User: What surface does this nanobody cover on the type I secretion target repeat-containing protein from Celeribacter indicus?

Target: MAIHRGKDEGNDRRGASAPDPRWLARNGLVLDSAVHGESLLPGIGADAAIATMRGLVAAGDLKPGDRLITRDGGPREIVWVGRCDLTEAELARQPGLAPVRIAAGALGNGLPDRALTLSPHHRLLLRSEAAALYFSEREVLAPAGHLVGLPGISRVQDAAVSYVHVLCDRHELTLANSSWAETFQPGTAAMAGLGPAERREIRALVPDLSEGEGPAVQGAARRTLTRQETRLLLDWTRC

Starting nanobody: EVQLVESGGGVVQPGGSLRLSCVASRINKRPNGIAWYRQTPGNQRDWLATIHRDQWADYADSVKGRFTVSRDNAKNTVYLQMNSLRPEDTALYYCRDELPLYWGQGTLVTVSS

In silico complex, binder last:
């Protein structure tokens, strides 16, 4: 299991008793993610129902100019859509991209309203009072891969998948099968998973984008949890 | 199928307050989220505020601090409380179900002395 994350300068937000995230990185808690500049390609399965201003639209049918229903700031226009179709053979060569399947209801409160397929690197919103207590953020993002092992959430091996990437002018949260999922955030790791033509298209649309500066123009919509932080949150809420 | 009926519009003086109501009905379900928009003649509808199914609320910068959205699930009603009204708030106000995409008929708010 590899954990990939960037540096976080927010160690002071955790008070004097919390370890410095840079200390944790230097002491091996995050180093396997830093080894390698690996692609962390997010993606929503092409059959997910996405809430738009024109109704529910399959992710595979989204087009630039469609307006997404978002959690923050009202409807937002899609500026770019990308697609990555992976055959079973291609997934065998890149097993880290094998999809996560989240069964209907597996996130609680009847959500998602039907099974949702995501890249293991695609982030979902988690909301809880425990997150407020532990992380000073009631709403946080977790990659789908960090949820694997919960009832109804598993990796799918030996199956083809189509991942869709949806870019807005800022990092947003949109509804996929009625669960809040991120739009594409162009950053070094996610961009590395795209082909050269796609990277060029995105750089033309977001000219201030610079590799190595971290998240794209506006930063992440919410704080992203590590695998350890996600397990801490979920173990507490099971009580 | 969702039907949306706005009410509560009227004439108020600058600095005054109004509360708009959006009654949403659905045979077997509550709406997912309700958003408020407003429109002046010749212009597109502007998004103002949304209250999502999980009761998270969000606001356009132009109304943040003055308008509050809330919902009463027992009555299937979403409210828009409008305070510190200004003449530029004069418009037809609509509510909309985020899913499925139905508009109400609108309610007129006039802010004038």
């Amino acid at each position: 299991m590899a954990i990939h994350r960037g540096k976080d300068e927010g160690n002071d937000r955790r008070g004097a008793s919390a370890p410095d995230p840079r200390w944790l990185a230097r002491n091996g808690l995050v180093l396997d993610s830093a080894v390698h500049g690996e692609s962390l390609l997010p993606g929503i399965g092409a059959d997910a129902a996405i809430a738009t201003m024109r109704g529910l639209v399959a992710a595979g049918d989204l087009k630039p100019g469609d307006r997404l229903i978002t959690r923050d700031g009202g409807p937002r226009e899609i500026v770019w859509v990308g697609r990555c179709d992976l055959t079973e053979a291609e997934l065998a060569r890149q097993p880290g991209l094998a999809p996560v399947r989240i069964a209907a209801g597996a996130l609680g409160n009847g959500l998602p309203d039907r099974a949702l397929t995501l890249s293991p690197h695609h982030r979902l919103l988690l909301r809880s009072e425990a997150a407020a207590l532990y992380f000073s953020e009631r709403e946080v993002l977790a990659p789908a891969g960090h949820l694997v092992g919960l009832p109804g959430i598993s990796r799918v091996q030996d199956a083809a998948v189509s991942y869709v990437h949806v870019l807005c002018d800022r990092h947003e949260l949109t509804l996929a099968n009625s669960s809040w999922a991120e739009t594409f955030q162009p950053g070094t790791a996610a961009m590395a998973g795209l082909g050269p033509a796609e990277r060029r298209e995105i750089r033309a649309l977001v000219p201030d984008l610079s590799e190595g500066e971290g998240p794209a123009v506006q930063g992440a919509a919410r704080r992203t949890l590590t695998r350890q932080e996600t397990r801490l949150l979920l173990d507490w809420t099971r009580c | 199928e969702v039907q949306l009926v706005e009410s509560g519009g009227g004439v108020v003086q600058p600095g005054g307050s109004l509360r708009l109501s959006c009654v949403a009905s659905r045979i077997n379900k509550r709406p997912n989220g309700i958003a408020w928009y407003r429109q002046t003649p010749g212009n597109q509808r502007d998004w103002l505020a949304t209250i999502h199914r999980d009761q998270w609320a969000d606001y356009a910068d132009s109304v943040k601090g003055r308008f509050t959205v809330s919902r009463d699930n027992a009555k299937n009603t979403v409210y828009l409380q409008m305070n510190s009204l200004r003449p530029e708030d004069t418009a037809l106000y609509y509510c909309r179900d985020e899913l499925p995409l139905y508009w109400g008929q609108g309610t007129l708010v006039t802010v004038s002395s």

Model: It covers loops and strands that mix hydrophobic side chains, exposed backbone and a charged cluster of R71, D72, R127 and E139. All structures and binding outcomes here are computed, not measured. Numbering runs sequentially along each chain, without an antibody scheme.

User: Trial 1 edits the binder with W56→N + L99→V. What happens?

Model: In CDR2, W56 rests against target R71 and E139; in CDR3, L99 meets target A51 and L56. Predicted binding is far weaker, with no reliable pose. Smaller side chains may sacrifice packing, but neither edit is isolated.

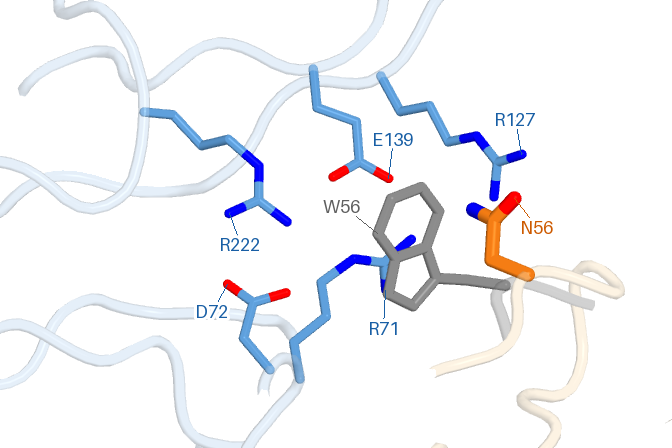
W56→N near target R71 and E139, with the old side chain gray, the new orange and target residues blue. Here and below, any dashes link polar atoms that lie close in one sampled model; a bond that most other predictions lack is treated as absent in the text.

User: What about D54→T?

Model: D54, in CDR2, forms salt bridges with target R71 and R127, plus a backbone hydrogen bond to R127. The variant ranks far worse and cannot be placed confidently. Neutral threonine probably cannot replace the charge pairing.

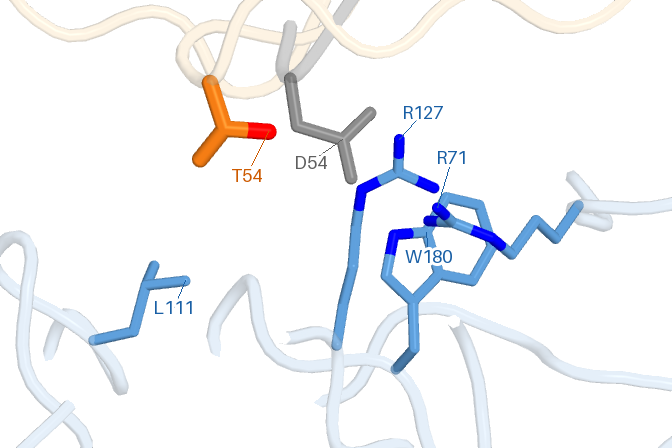
D54→T beside target R71 and R127.

User: And D58→L + E98→R?

Model: CDR2's D58 sits against the like-charged target D72 and hydrogen-bonds to target G73's backbone; CDR3's E98 touches target I69. The predicted loss is large, leaving the pose uncertain. Leucine's side chain cannot hydrogen-bond, and arginine may suit this arginine-bearing surface poorly.

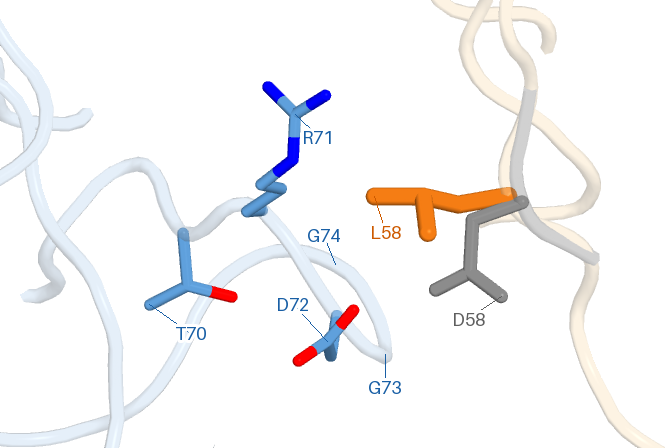
D58→L beside target D72 and G73.

User: What does L101→T do?

Model: L101, in CDR3, lies against target M53 and R54. The variant is predicted to bind more tightly and becomes the working design. T101 hydrogen-bonds to target G55's backbone, and binder R30 to target N109's. A small polar group may suit this loop's exposed backbone better than leucine.

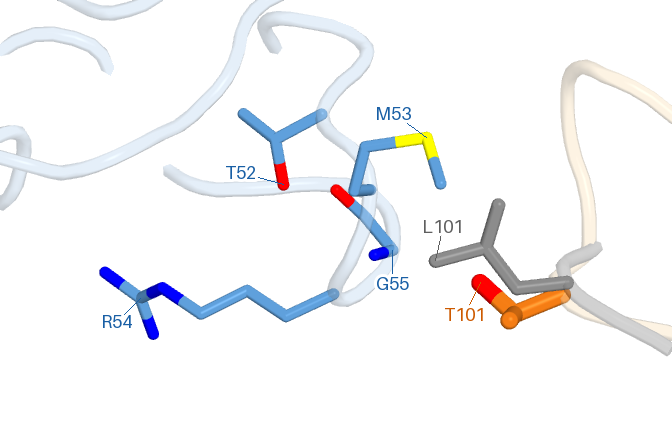
L101→T near target M53, R54 and G55.

User: From there, H52→M + L99→Q?

Model: CDR2's H52 contacts target R71 and W180 and hydrogen-bonds to R71's backbone; L99 meets target A51 and L56. This ranks far worse. The binder docks differently, with M52 against target L175 and Q99 grazing target L56. Losing either histidine's bond or leucine's packing could be responsible.

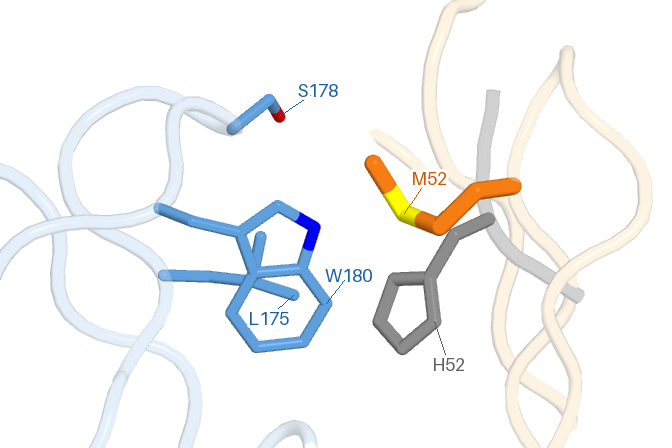
H52→M near target L175 and W180.

User: How does D54→N fare?

Model: D54 pairs with target R71 and R127, though near the like-charged target E139. Predicted binding is much weaker, without a dependable pose. Asparagine keeps roughly the same shape, suggesting that the charge matters.

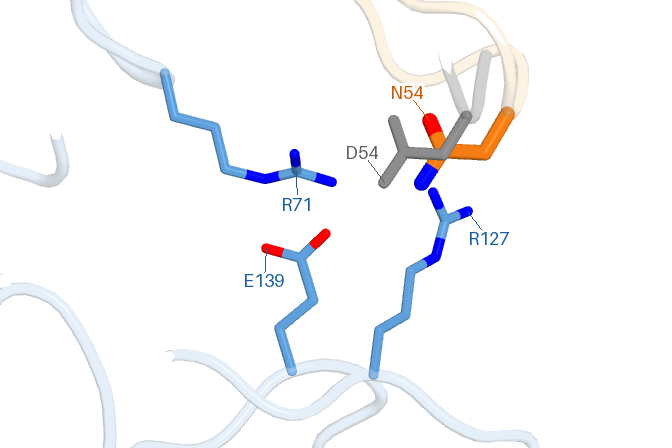
D54→N among target R71, R127 and E139.

User: And H52→Y + T101→E?

Model: H52 sits against target R71 and W180, while T101 bonds to target G55's backbone. A large predicted loss follows, and no convincing complex emerges. Tyrosine may crowd histidine's site, though the added charge could also contribute.

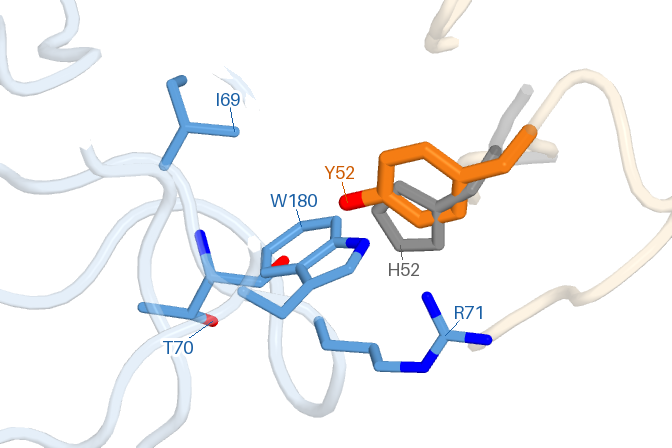
H52→Y beside target R71 and W180.

User: What about R53→N + D58→N?

Model: CDR2's R53 touches target L111 and bonds to target N109's backbone; D58 contacts target D72 and G73. The pair ranks better and joins the working design. N53 makes no lasting contact, while N58 touches target D72 and hydrogen-bonds to target R71's backbone. Binder P31 gains packing against target L111, L175 and S178, and binder R30 loses its bond. Removing a negative charge beside target D72 may help, but the edits' contributions cannot be separated.

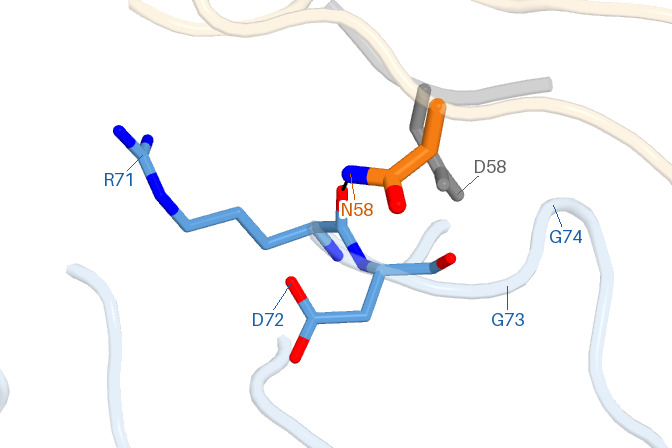
D58→N near target R71, D72 and G73.

User: What follows from E98→R + T101→S?

Model: E98 touches target I69, and T101 now bonds to target M53's backbone. The variant is predicted to bind far more weakly, with its placement unresolved. Serine keeps a hydroxyl, making the charge reversal the likelier cause, though it is not isolated.

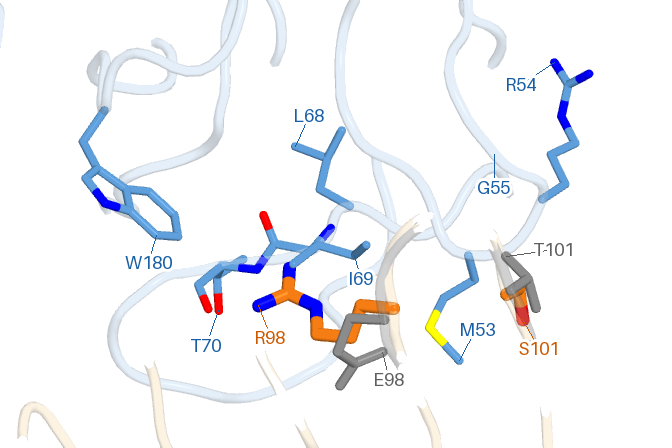
E98→R + T101→S near target M53 and I69.

User: What does D54→N do in this background?

Model: D54 still bridges target R71 and R127. Again the predicted loss is large. N54 hydrogen-bonds to target E139 instead, binder P31 and W56 lose some packing, and binder Q44 bonds to target R67. These new bonds apparently cannot replace the salt bridges.

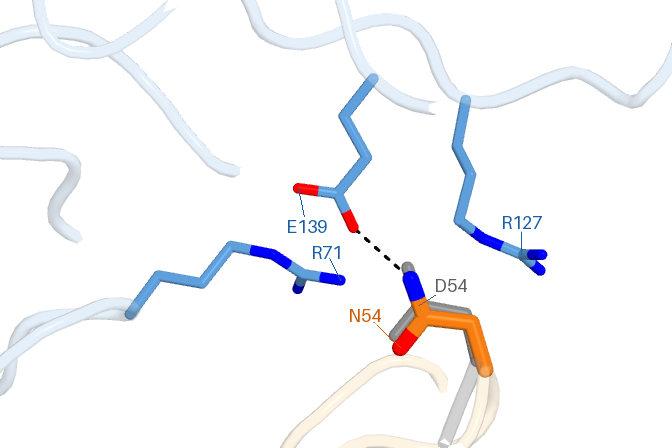
D54→N with target R71, R127 and E139.

User: And D54→G?

Model: This removes the side chain that pairs with the target arginines. It ranks far worse. G54 only brushes target R127, and the binder shifts: its Q44 and W103 gain contacts, while its P31 and W56 lose some. Aspartate seems to hold CDR2 in position.

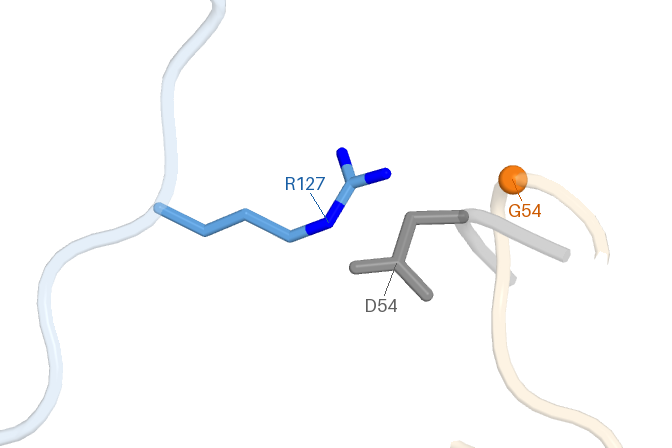
D54→G beside target R127.

User: How about D54→Y + L99→A?

Model: D54 holds the same arginines, and L99 now lies against target G55 and L56. Predicted binding is far weaker, with no trustworthy pose. The missing charge could suffice, though tyrosine's bulk or alanine's short reach may add to it.

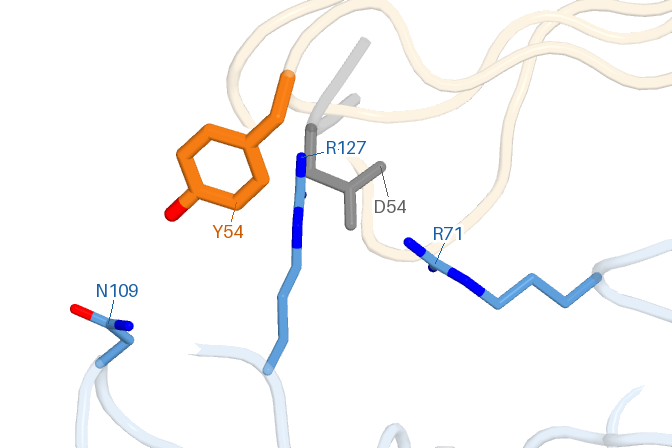
D54→Y near target R71 and R127.

User: What happens with W56→Q + T101→Q?

Model: W56 contacts target R71 and E139 and hydrogen-bonds to target D72; T101 bonds to target M53's backbone. Predicted binding is about unchanged, so the working design stays. Q56 lies along target R71, hydrogen-bonding to it and to D72, while Q101 has no steady partner. Polar bonds may replace the ring's packing, or the edits may offset each other.

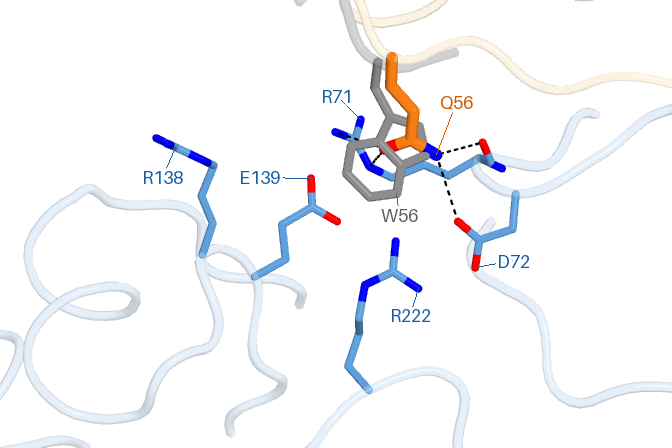
W56→Q near target R71, D72 and E139.

User: And N58→Q?

Model: N58 touches target D72 and bonds to target R71's backbone. The variant ranks about the same and is not kept. Q58 retains only the D72 contact, suggesting that a neutral polar group matters more than that particular bond.

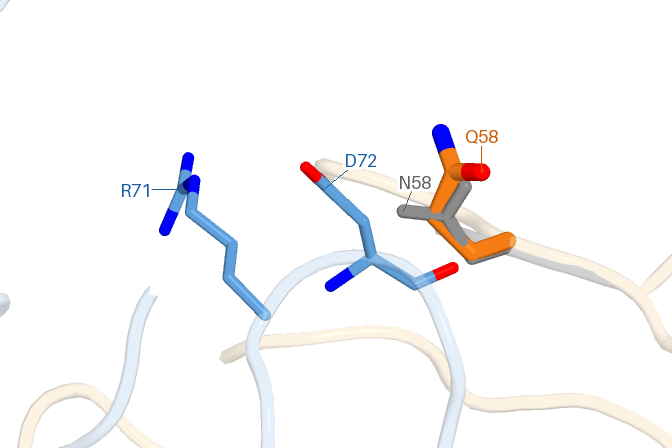
N58→Q beside target R71 and D72.

User: What about N58→F?

Model: This replaces the same amide beside target R71 and D72. The predicted loss is large, and no pose is credible. A bulky nonpolar ring probably fits poorly against this charged loop.

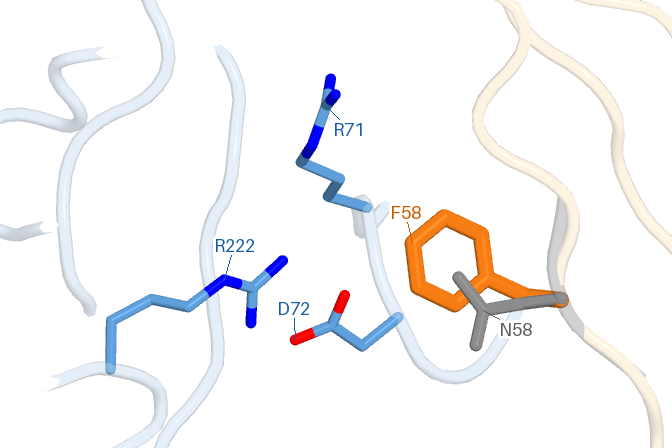
N58→F near target R71, D72 and R222.

User: How does L99→V fare alone?

Model: L99 meets target G55 and L56. Predicted binding holds roughly level, and leucine stays. V99 contacts target A51 and L56, apparently preserving enough hydrophobic packing. That points toward W56→N as trial 1's problem, although the background differs.

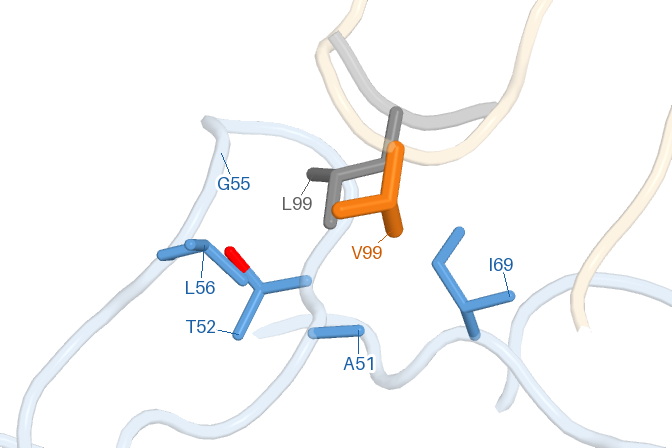
L99→V near target A51, G55 and L56.

User: And T101→W?

Model: T101 hydrogen-bonds to target M53's backbone. The variant is predicted to bind more weakly and is dropped. W101 finds no stable contact, consistent with large hydrophobic groups offering little here.

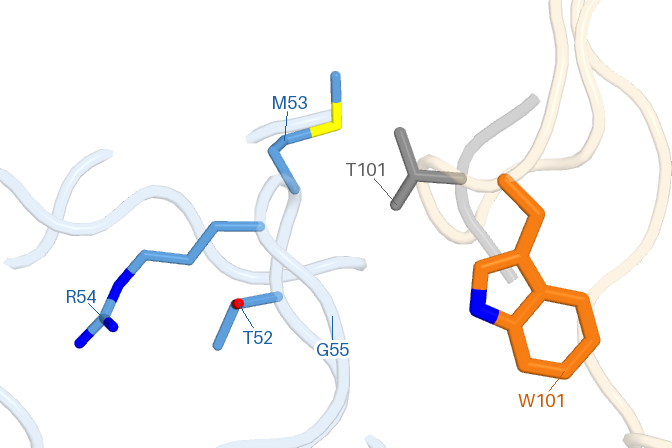
T101→W beside target M53, R54 and G55.

User: Which design ranks best overall?

Model: The working design from trial 8, carrying R53→N + D58→N + L101→T. It ranks better than the start, and its predicted interface is moderately confident.

Sequence: EVQLVESGGGVVQPGGSLRLSCVASRINKRPNGIAWYRQTPGNQRDWLATIHNDQWANYADSVKGRFTVSRDNAKNTVYLQMNSLRPEDTALYYCRDELPTYWGQGTLVTVSS

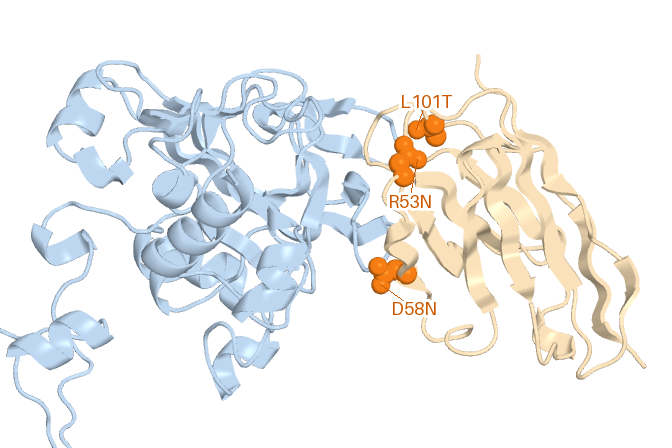
The final complex, with the target pale blue, the binder pale orange and the changed side chains as orange spheres.

User: What does this target want from a binder?

Model: Above all, the predictions favor aspartate at binder position 54, paired with target R71 and R127. Around it, they favor a neutral amide at 58 beside target D72, and accept tryptophan at 56 or, in a paired edit, glutamine. H52 and E98 look worth keeping, though neither is edited alone.

In CDR3, leucine or valine at 99 suits target L56, and small, polar threonine at 101 suits the target's loop backbone. Binder Y37, W47 and R96 cover the patch around target M53 and P75, and binder P31 and N32 meet target L175, but their importance is untested.

The predictions argue against removing the charge at binder position 54, placing bulky hydrophobic groups at 58 or 101 and, less certainly, using asparagine at 56 or arginine at 98.